# Side-chain swaps in an antibody against an acetyltransferase

The target is an acetyltransferase from Pseudomonadota: MLLRDTQSGDLVEVMDTSALVNPFSDAVMVQFQCGQDLPDPEICNKENLVFPSGENLPECWRNGHYRQA

The starting antibody Fv, numbered sequentially along each chain (H: heavy, L: light; target residues take no prefix): VH: DVQLKQSGPGLVQPSQSLSITCTVSGFSLTSYSVHWVRQSPGKGLEWLGVIKTDGIKDYNAAFISRLTISKDNSKSQVFFKMNSLQANDTGIYYCGRLASYPALAYWGQGTSVTVSS VL: DIQMTQTTSSLSASLGDRVTISCRASQDITNYLNWYQQKPDGTVKLLIYYTNKLQSGVPSRFSGSGSGTDYSLTISNLEQEDIATYFCQQYLLEPRTFGGGTKLEIK

Predicted structure:
């Protein structure tokens, strides 16, 4: 899955989708899609990721108490 | 230059409330979450909770019944309130910000809290 | 909650020694582990993130390793300024949890 890092503006490939959708995890492993040489994957703050359109990630991926509110 | 500066009372009587204000500079509360951690003799370091950029809050379940975290983005202030303090709540309370990765790289100076027995 | 255990609560070593501090998680934390240093004055500093990545400004004599449930912090060529308490922290699942700390003293 491709997302956008708000700090760099670059697209990233998510390496661990289970962490991405787990509301009790605030971190996700990504690989930056910049240039011809892809860097090694790195750990990223989930709060710095949006959809490529600029839309925020679903609240149920970020809030462990979403369904209780 | 990223800074977190804390204020609040140093001595609290049993059953009273603790209030700490964390005033941040060098970054926006709309761009970074603020975490709270305490250190106590009995429990060591404990993560207490976080207030996220959009106002979502996650609390450690052990504290959820008596802990409230809030913020004012325009004033660059995060507010920590914990009710019903007891002697084992004595410790140092910190606010902190993550690096660009999920590790606390920036810490407030700490607020030493003593709950008299 | 994920429990983090540092079995050694204190450790003594000589200047120039290589020391290793261990940390064990109650379940696989997939390298979601940080190391912090707390100086005697209470100041806390990030050393290592994501198991083995060195935080900016941290001397290269610090290194991290491990996987699964077992993780280590290694200090090569121990210096006087390394007198501190060292804590591991997992961040795979909330609440983030810390080990009990390992106090390092220089004899």
């Amino acid at each position: 899955m491709l997302l956008r890092d708000t700090q760099s503006g670059d697209l990233v490939e998510v390496m661990d989708t289970s962490a991405l959708v787990n509301p009790f995890s605030d971190a996700v492993m990504v690989q930056f899609q910049c240039g011809q040489d892809l860097p090694d994957p790195e750990i990223c703050n989930k709060e710095n990721l949006v959809f490529p359109s600029g839309e925020n990630l679903p609240e149920c991926w970020r809030n462990g108490h979403y369904r209780q509110a | 230059d990223v800074q977190l500066k804390q204020s609040g009372p140093g001595l609290v009587q049993p059953s009273q409330s603790l209030s700490i204000t964390c005033t941040v500079s060098g970054f926006s509360l709309t761009s970074y979450s603020v975490h709270w951690v305490r250190q106590s003799p009995g429990k060591g370091l404990e993560w207490l909770g976080v207030i996220k950029t959009d106002g979502i809050k996650d609390y450690n379940a052990a504290f959820i019944s008596r802990l409230t975290i809030s913020k004012d983005n325009s004033k660059s202030q995060v507010f920590f309130k914990m009710n019903s303090l007891q002697a084992n709540d004595t410790g140092i309370y910190y606010c902190g910000r993550l690096a660009s990765y999920p590790a606390l790289a920036y810490w407030g100076q700490g607020t030493s809290v003593t709950v008299s027995s | 909650d994920i429990q983090m255990t540092q079995t050694t609560s204190s450790l003594s070593a000589s200047l120039g020694d290589r020391v290793t501090i261990s940390c064990r998680a109650s379940q696989d934390i997939t390298n979601y582990l940080n190391w912090y240093q707390q100086k005697p004055d209470g100041t806390v500093k990030l050393l290592i993130y994501y198991t083995n990545k060195l935080q900016s400004g941290v001397p290269s004599r610090f290194s991290g390793s491990g996987s699964g449930t077992d993780y280590s912090l290694t200090i090569s060529n121990l210096e006087q300024e390394d007198i501190a308490t060292y804590f591991c922290q997992q961040y795979l699942l909330e609440p983030r949890t810390f080990g009990g700390g390992t106090k390092l003293e220089i004899k």

Every complex here is a computed model, and every binding outcome is a prediction rather than a measurement.

## H:L98→G and H:Y101→R

In CDR-H3, H:L98 grazes the target's N45, while H:Y101 brushes I43 and N45. The candidate ranks worse than the starting design, which remains the reference. It has no reliable pose, so the new contacts and each swap's role are unknown.

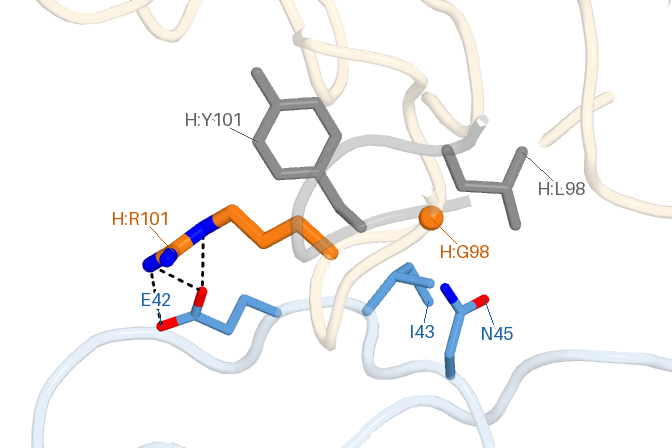
H:L98→G and H:Y101→R near E42, I43 and N45, with old side chains gray, new ones orange and target residues blue. The close-ups each come from a single predicted structure, whose polar contacts are dashed; a bond that most other predictions lack is treated as absent in the text.

## L:Y49→T and L:E94→K

Framework residue L:Y49 rests on I43. In CDR-L3, L:E94 makes a backbone-to-backbone hydrogen bond with F24 and sits near D26, another acid.

The pair is predicted to diminish binding and is dropped. No dependable pose emerges. Lysine might suit D26, but lost tyrosine packing could mask any benefit.

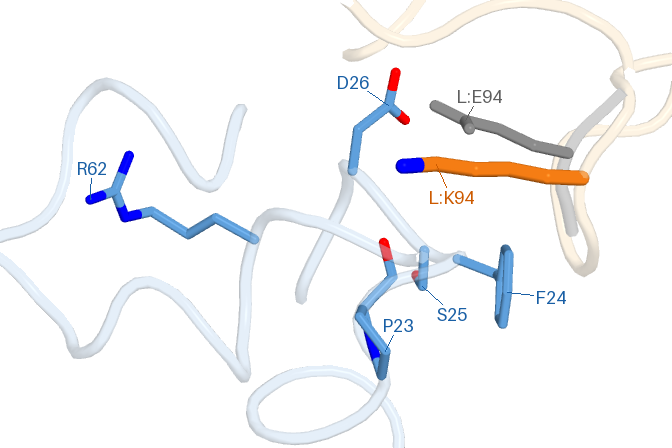
L:E94→K, overlaid on the reference pose, near F24, S25 and D26.

## H:Y32→G and L:Y32→I

H:Y32 in CDR-H1 hydrogen-bonds to Q7, and L:Y32 in CDR-L1 lies against A27 and I43. This candidate ranks worse, leaving the reference unchanged. Its placement is uncertain, and losing either ring could be responsible.

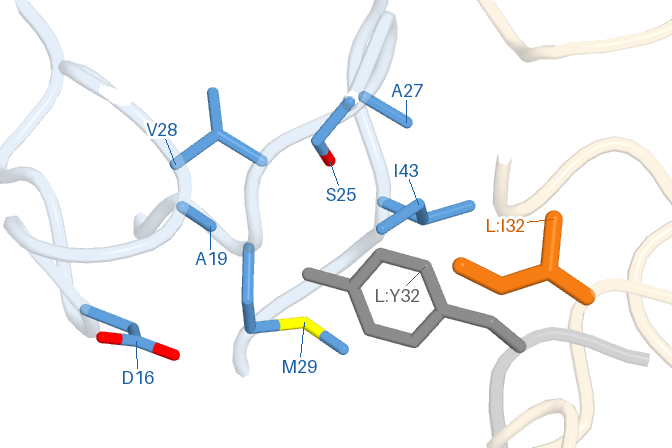
L:Y32→I with target residues including A27, M29 and I43.

## H:D58→N and L:E94→Q

H:D58 in CDR-H2 skims the stretch from R62 to H65. L:E94 holds the F24 backbone while placing its negative charge near D26. Together the swaps are predicted to boost binding, and this candidate becomes the reference.

H:N58 hydrogen-bonds to the backbones of P23 and G64. L:Q94 keeps the backbone bond, packs against F24 and hydrogen-bonds to D26. Nearby, H:I56 gains contact with R62, and the backbones of H:Y59 and L:L92 bond to H65 and S25, respectively. Amides can donate hydrogen bonds where carboxylates cannot, and glutamine probably relieves repulsion from D26, though neither swap can be credited alone.

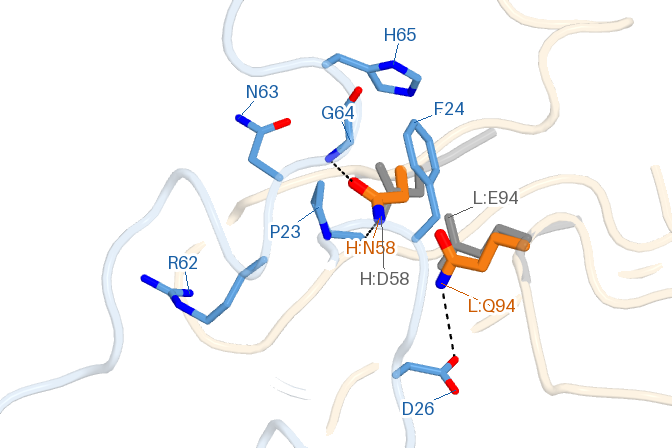
H:D58→N and L:E94→Q with P23, F24, D26 and R62 through H65.

## H:K52→V

H:K52 in CDR-H2 donates a hydrogen bond to the R62 backbone. Valine ranks better and is carried forward.

It only grazes E47, but H:N58 trades its bond to P23 for one to the R62 backbone, and H:P102 gains packing against C44. Removing a long, charged side chain may let its neighbors settle more favorably.

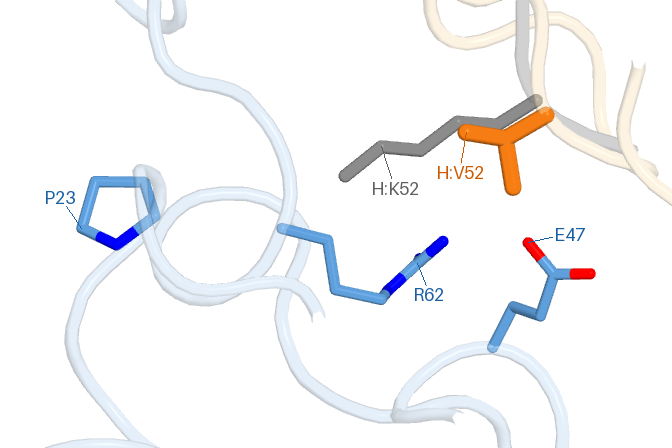
H:K52→V beside P23, E47 and R62.

## H:I56→S

H:I56 in CDR-H2 nestles against E59, R62 and N63. Serine is predicted to diminish binding sharply, so isoleucine stays.

H:S56 scarcely reaches N63, and H:N58 gains packing there but loses its bond to G64. Even polar target residues offer carbon surfaces, which isoleucine's bulk probably covers better.

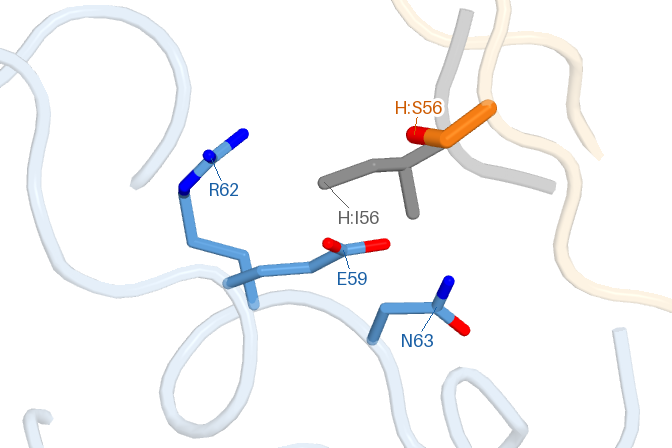
H:I56→S facing E59, R62 and N63.

## L:Y91→W

In the reference, L:Y91 of CDR-L3 leans on A27. The tryptophan candidate ranks worse and is set aside.

The larger ring reaches both A27 and I43, but H:P102 loses its packing with C44, L:Y32 with A27, and L:Y50 with M29. The added bulk seems to displace its neighbors.

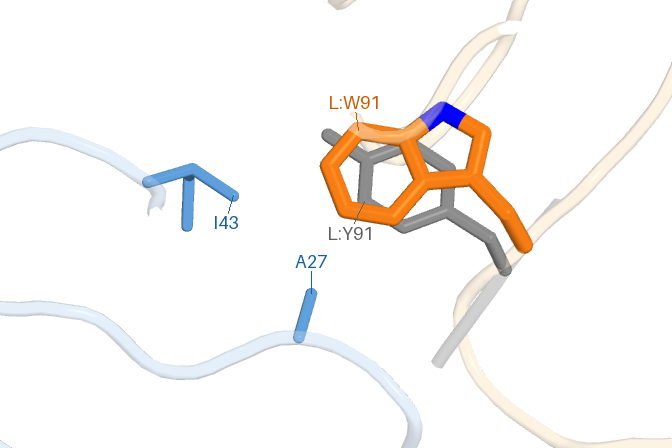
L:Y91→W next to A27 and I43.

## H:N58→I

H:N58 hydrogen-bonds to the backbones of R62 and G64. With isoleucine, the candidate ranks far worse, and asparagine is retained.

H:I58 packs against N63, but its side chain cannot hydrogen-bond. H:I56 loses its packing with R62 and N63, and H:Y59 its bond to H65. A new bond from the H:S31 backbone to Q7 does not compensate. The amide appears to hold this part of CDR-H2 against the target.

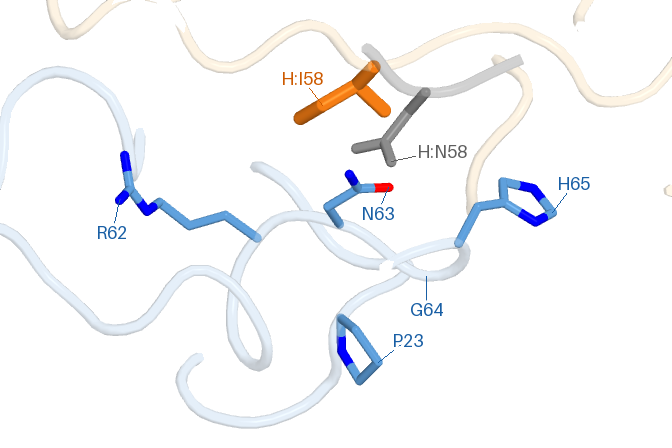
H:N58→I among P23 and R62 through H65.

## H:S33→Y and L:L93→R

H:S33 in CDR-H1 bonds to E47 through both backbone and side chain, while L:L93 in CDR-L3 rests against F24. These swaps are predicted to diminish binding greatly, and neither is kept.

Without a trustworthy pose, the cause is unclear. Tyrosine may crowd E47, or arginine may replace leucine's nonpolar contact poorly.

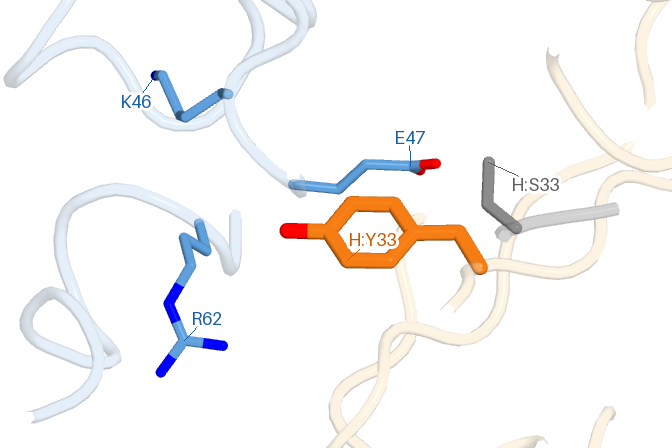
H:S33→Y near K46, E47 and R62.

## H:K57→L and L:Q94→V

H:K57 in CDR-H2 has only glancing contact with N63 and H65. L:Q94 engages F24 and hydrogen-bonds to D26. The combination ranks much worse, so the reference stands.

H:L57 bonds to N63 through its backbone, and L:V94 keeps the F24 contacts but loses D26. The H:S33 backbone bond to E47 and the H:N58 bond to G64 also disappear. These polar losses plausibly explain the result, though the swaps' effects cannot be separated.

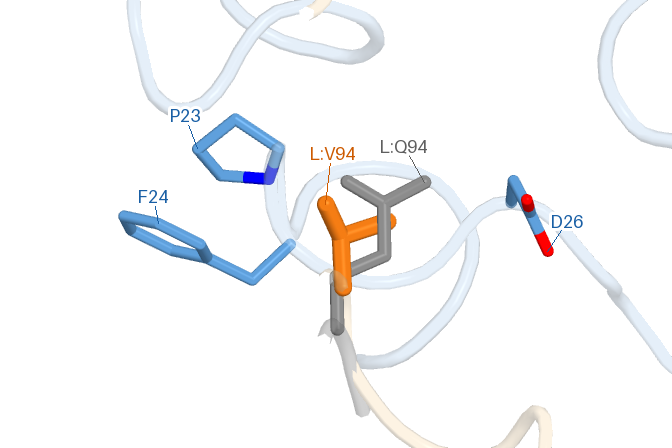
L:Q94→V alongside P23, F24 and D26.

## L:R96→I

L:R96 in CDR-L3 forms a salt bridge with D26. Predicted binding diminishes steeply with isoleucine, and arginine stays. The candidate has no reliable pose, but isoleucine cannot pair with an acid, suggesting that the salt bridge is an anchor.

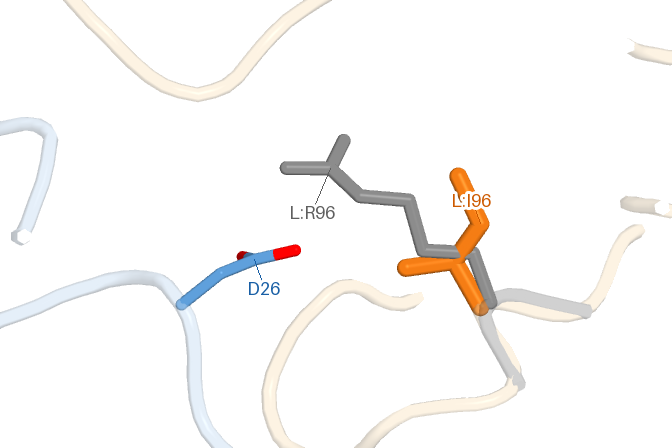
L:R96→I, overlaid on the reference pose, beside D26.

## H:Y101→R

H:Y101, now swapped alone, lightly touches I43 and N45. Arginine ranks far worse and is discarded.

Yet it forms a salt bridge with E42, packs against I43 and bonds to that residue's backbone. These contacts do not explain the outcome. Tyrosine may help support the shape of CDR-H3.

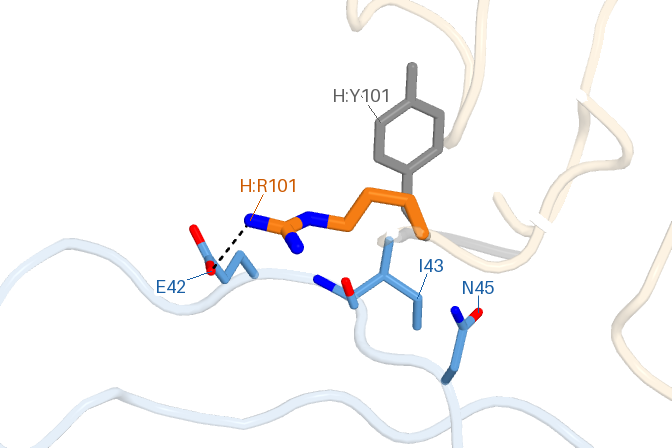
H:Y101→R with E42, I43 and N45.

## H:Y101→T

The same tyrosine, at the edge of I43 and N45, becomes threonine. The swap is predicted to diminish binding and is not adopted.

H:T101 gains a bond from its backbone to N45. Both replacements thus add contacts yet lose ground, consistent with a structural role for the ring.

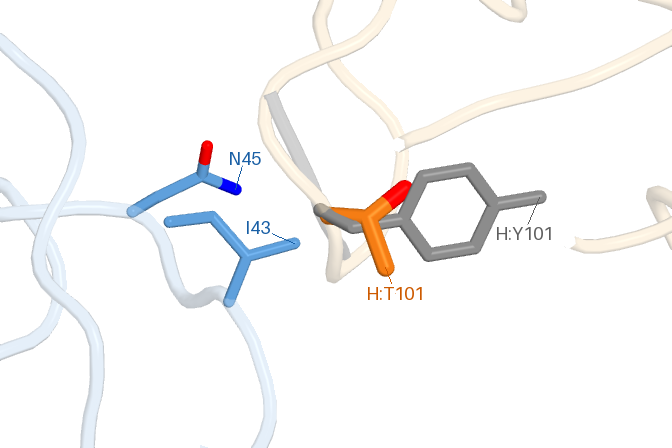
H:Y101→T near I43 and N45.

## L:L93→A

L:L93 packs against the ring of F24. Alanine ranks worse, so leucine remains. The lone methyl group hardly reaches F24 and probably buries less of its hydrophobic surface.

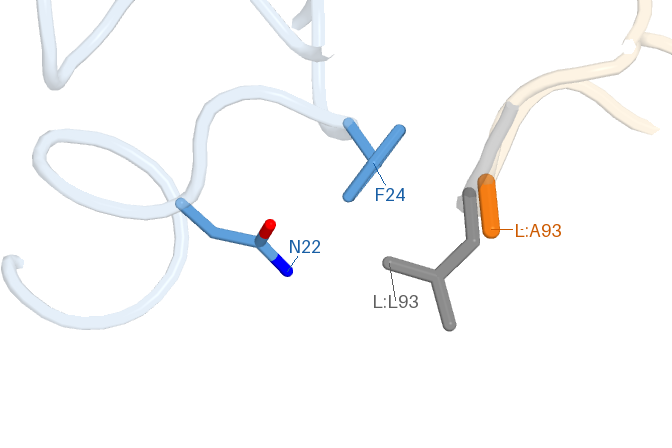
L:L93→A beside N22 and F24.

## H:V52→N

H:V52 makes only faint contact with E47. Asparagine ranks about the same, and the reference keeps valine.

H:N52 merely brushes E47 and R62. Since polar and nonpolar residues fare alike, the earlier gain likely comes from removing lysine's length or charge.

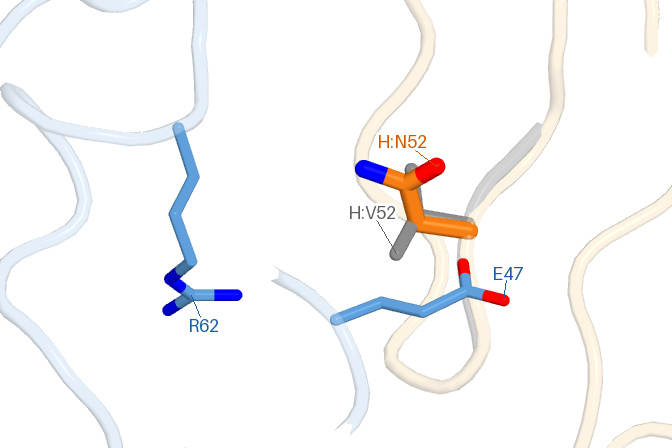
H:V52→N with E47 and R62.

## L:Y91→F

L:Y91, resting on A27, loses its hydroxyl group. This swap is predicted to boost binding and joins the reference.

L:F91 packs against both A27 and I43. As with tryptophan, L:Y32 loses its packing with A27, but here the neighboring contacts with C44 and M29 survive. A compact, nonpolar ring seems to suit this patch.

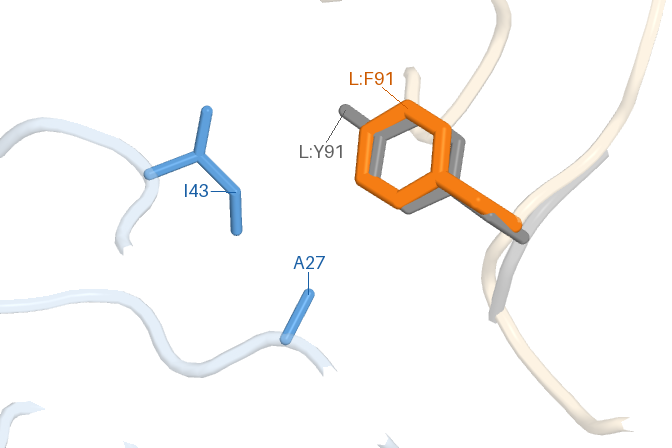
L:Y91→F against A27 and I43.

## The final design

The best design combines H:K52→V, H:D58→N, L:Y91→F and L:E94→Q. It ranks far better than the start, and its interface is modeled with confidence.

Its sequences: VH: DVQLKQSGPGLVQPSQSLSITCTVSGFSLTSYSVHWVRQSPGKGLEWLGVIVTDGIKNYNAAFISRLTISKDNSKSQVFFKMNSLQANDTGIYYCGRLASYPALAYWGQGTSVTVSS VL: DIQMTQTTSSLSASLGDRVTISCRASQDITNYLNWYQQKPDGTVKLLIYYTNKLQSGVPSRFSGSGSGTDYSLTISNLEQEDIATYFCQQFLLQPRTFGGGTKLEIK

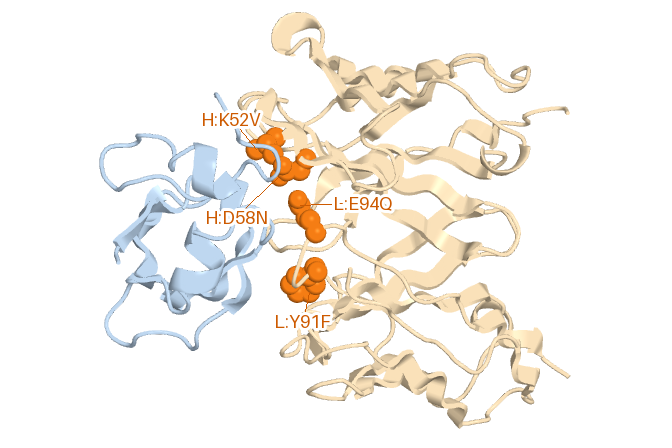
The final complex, with the target pale blue, the binder pale orange and side chains that differ from the start as orange spheres.

## What this target wants from a binder

Around the target's F24 and D26, the predictions favor a positive charge at L:96, a neutral amide at L:94 and leucine-sized hydrophobic bulk at L:93. On the strands carrying A27, M29 and I43, they favor phenylalanine at L:91, accompanied by L:Y32, L:Y50 and H:P102.

Along E59 to H65, the preferred arrangement has a branched hydrophobe at H:56, an amide at H:58 bonding to the target backbone, and a compact, neutral residue at H:52. The final model also pairs H:D54 with R62, H:S33 with E47, H:Y32 with Q7, and the CDR-H3 backbone with N45, although no candidate isolates these contacts.

The predictions disfavor shrinking H:I56 or L:L93, enlarging L:91 to tryptophan, and replacing H:N58 or L:R96 with a hydrophobe. They also favor keeping H:Y101, despite how little of the target it touches.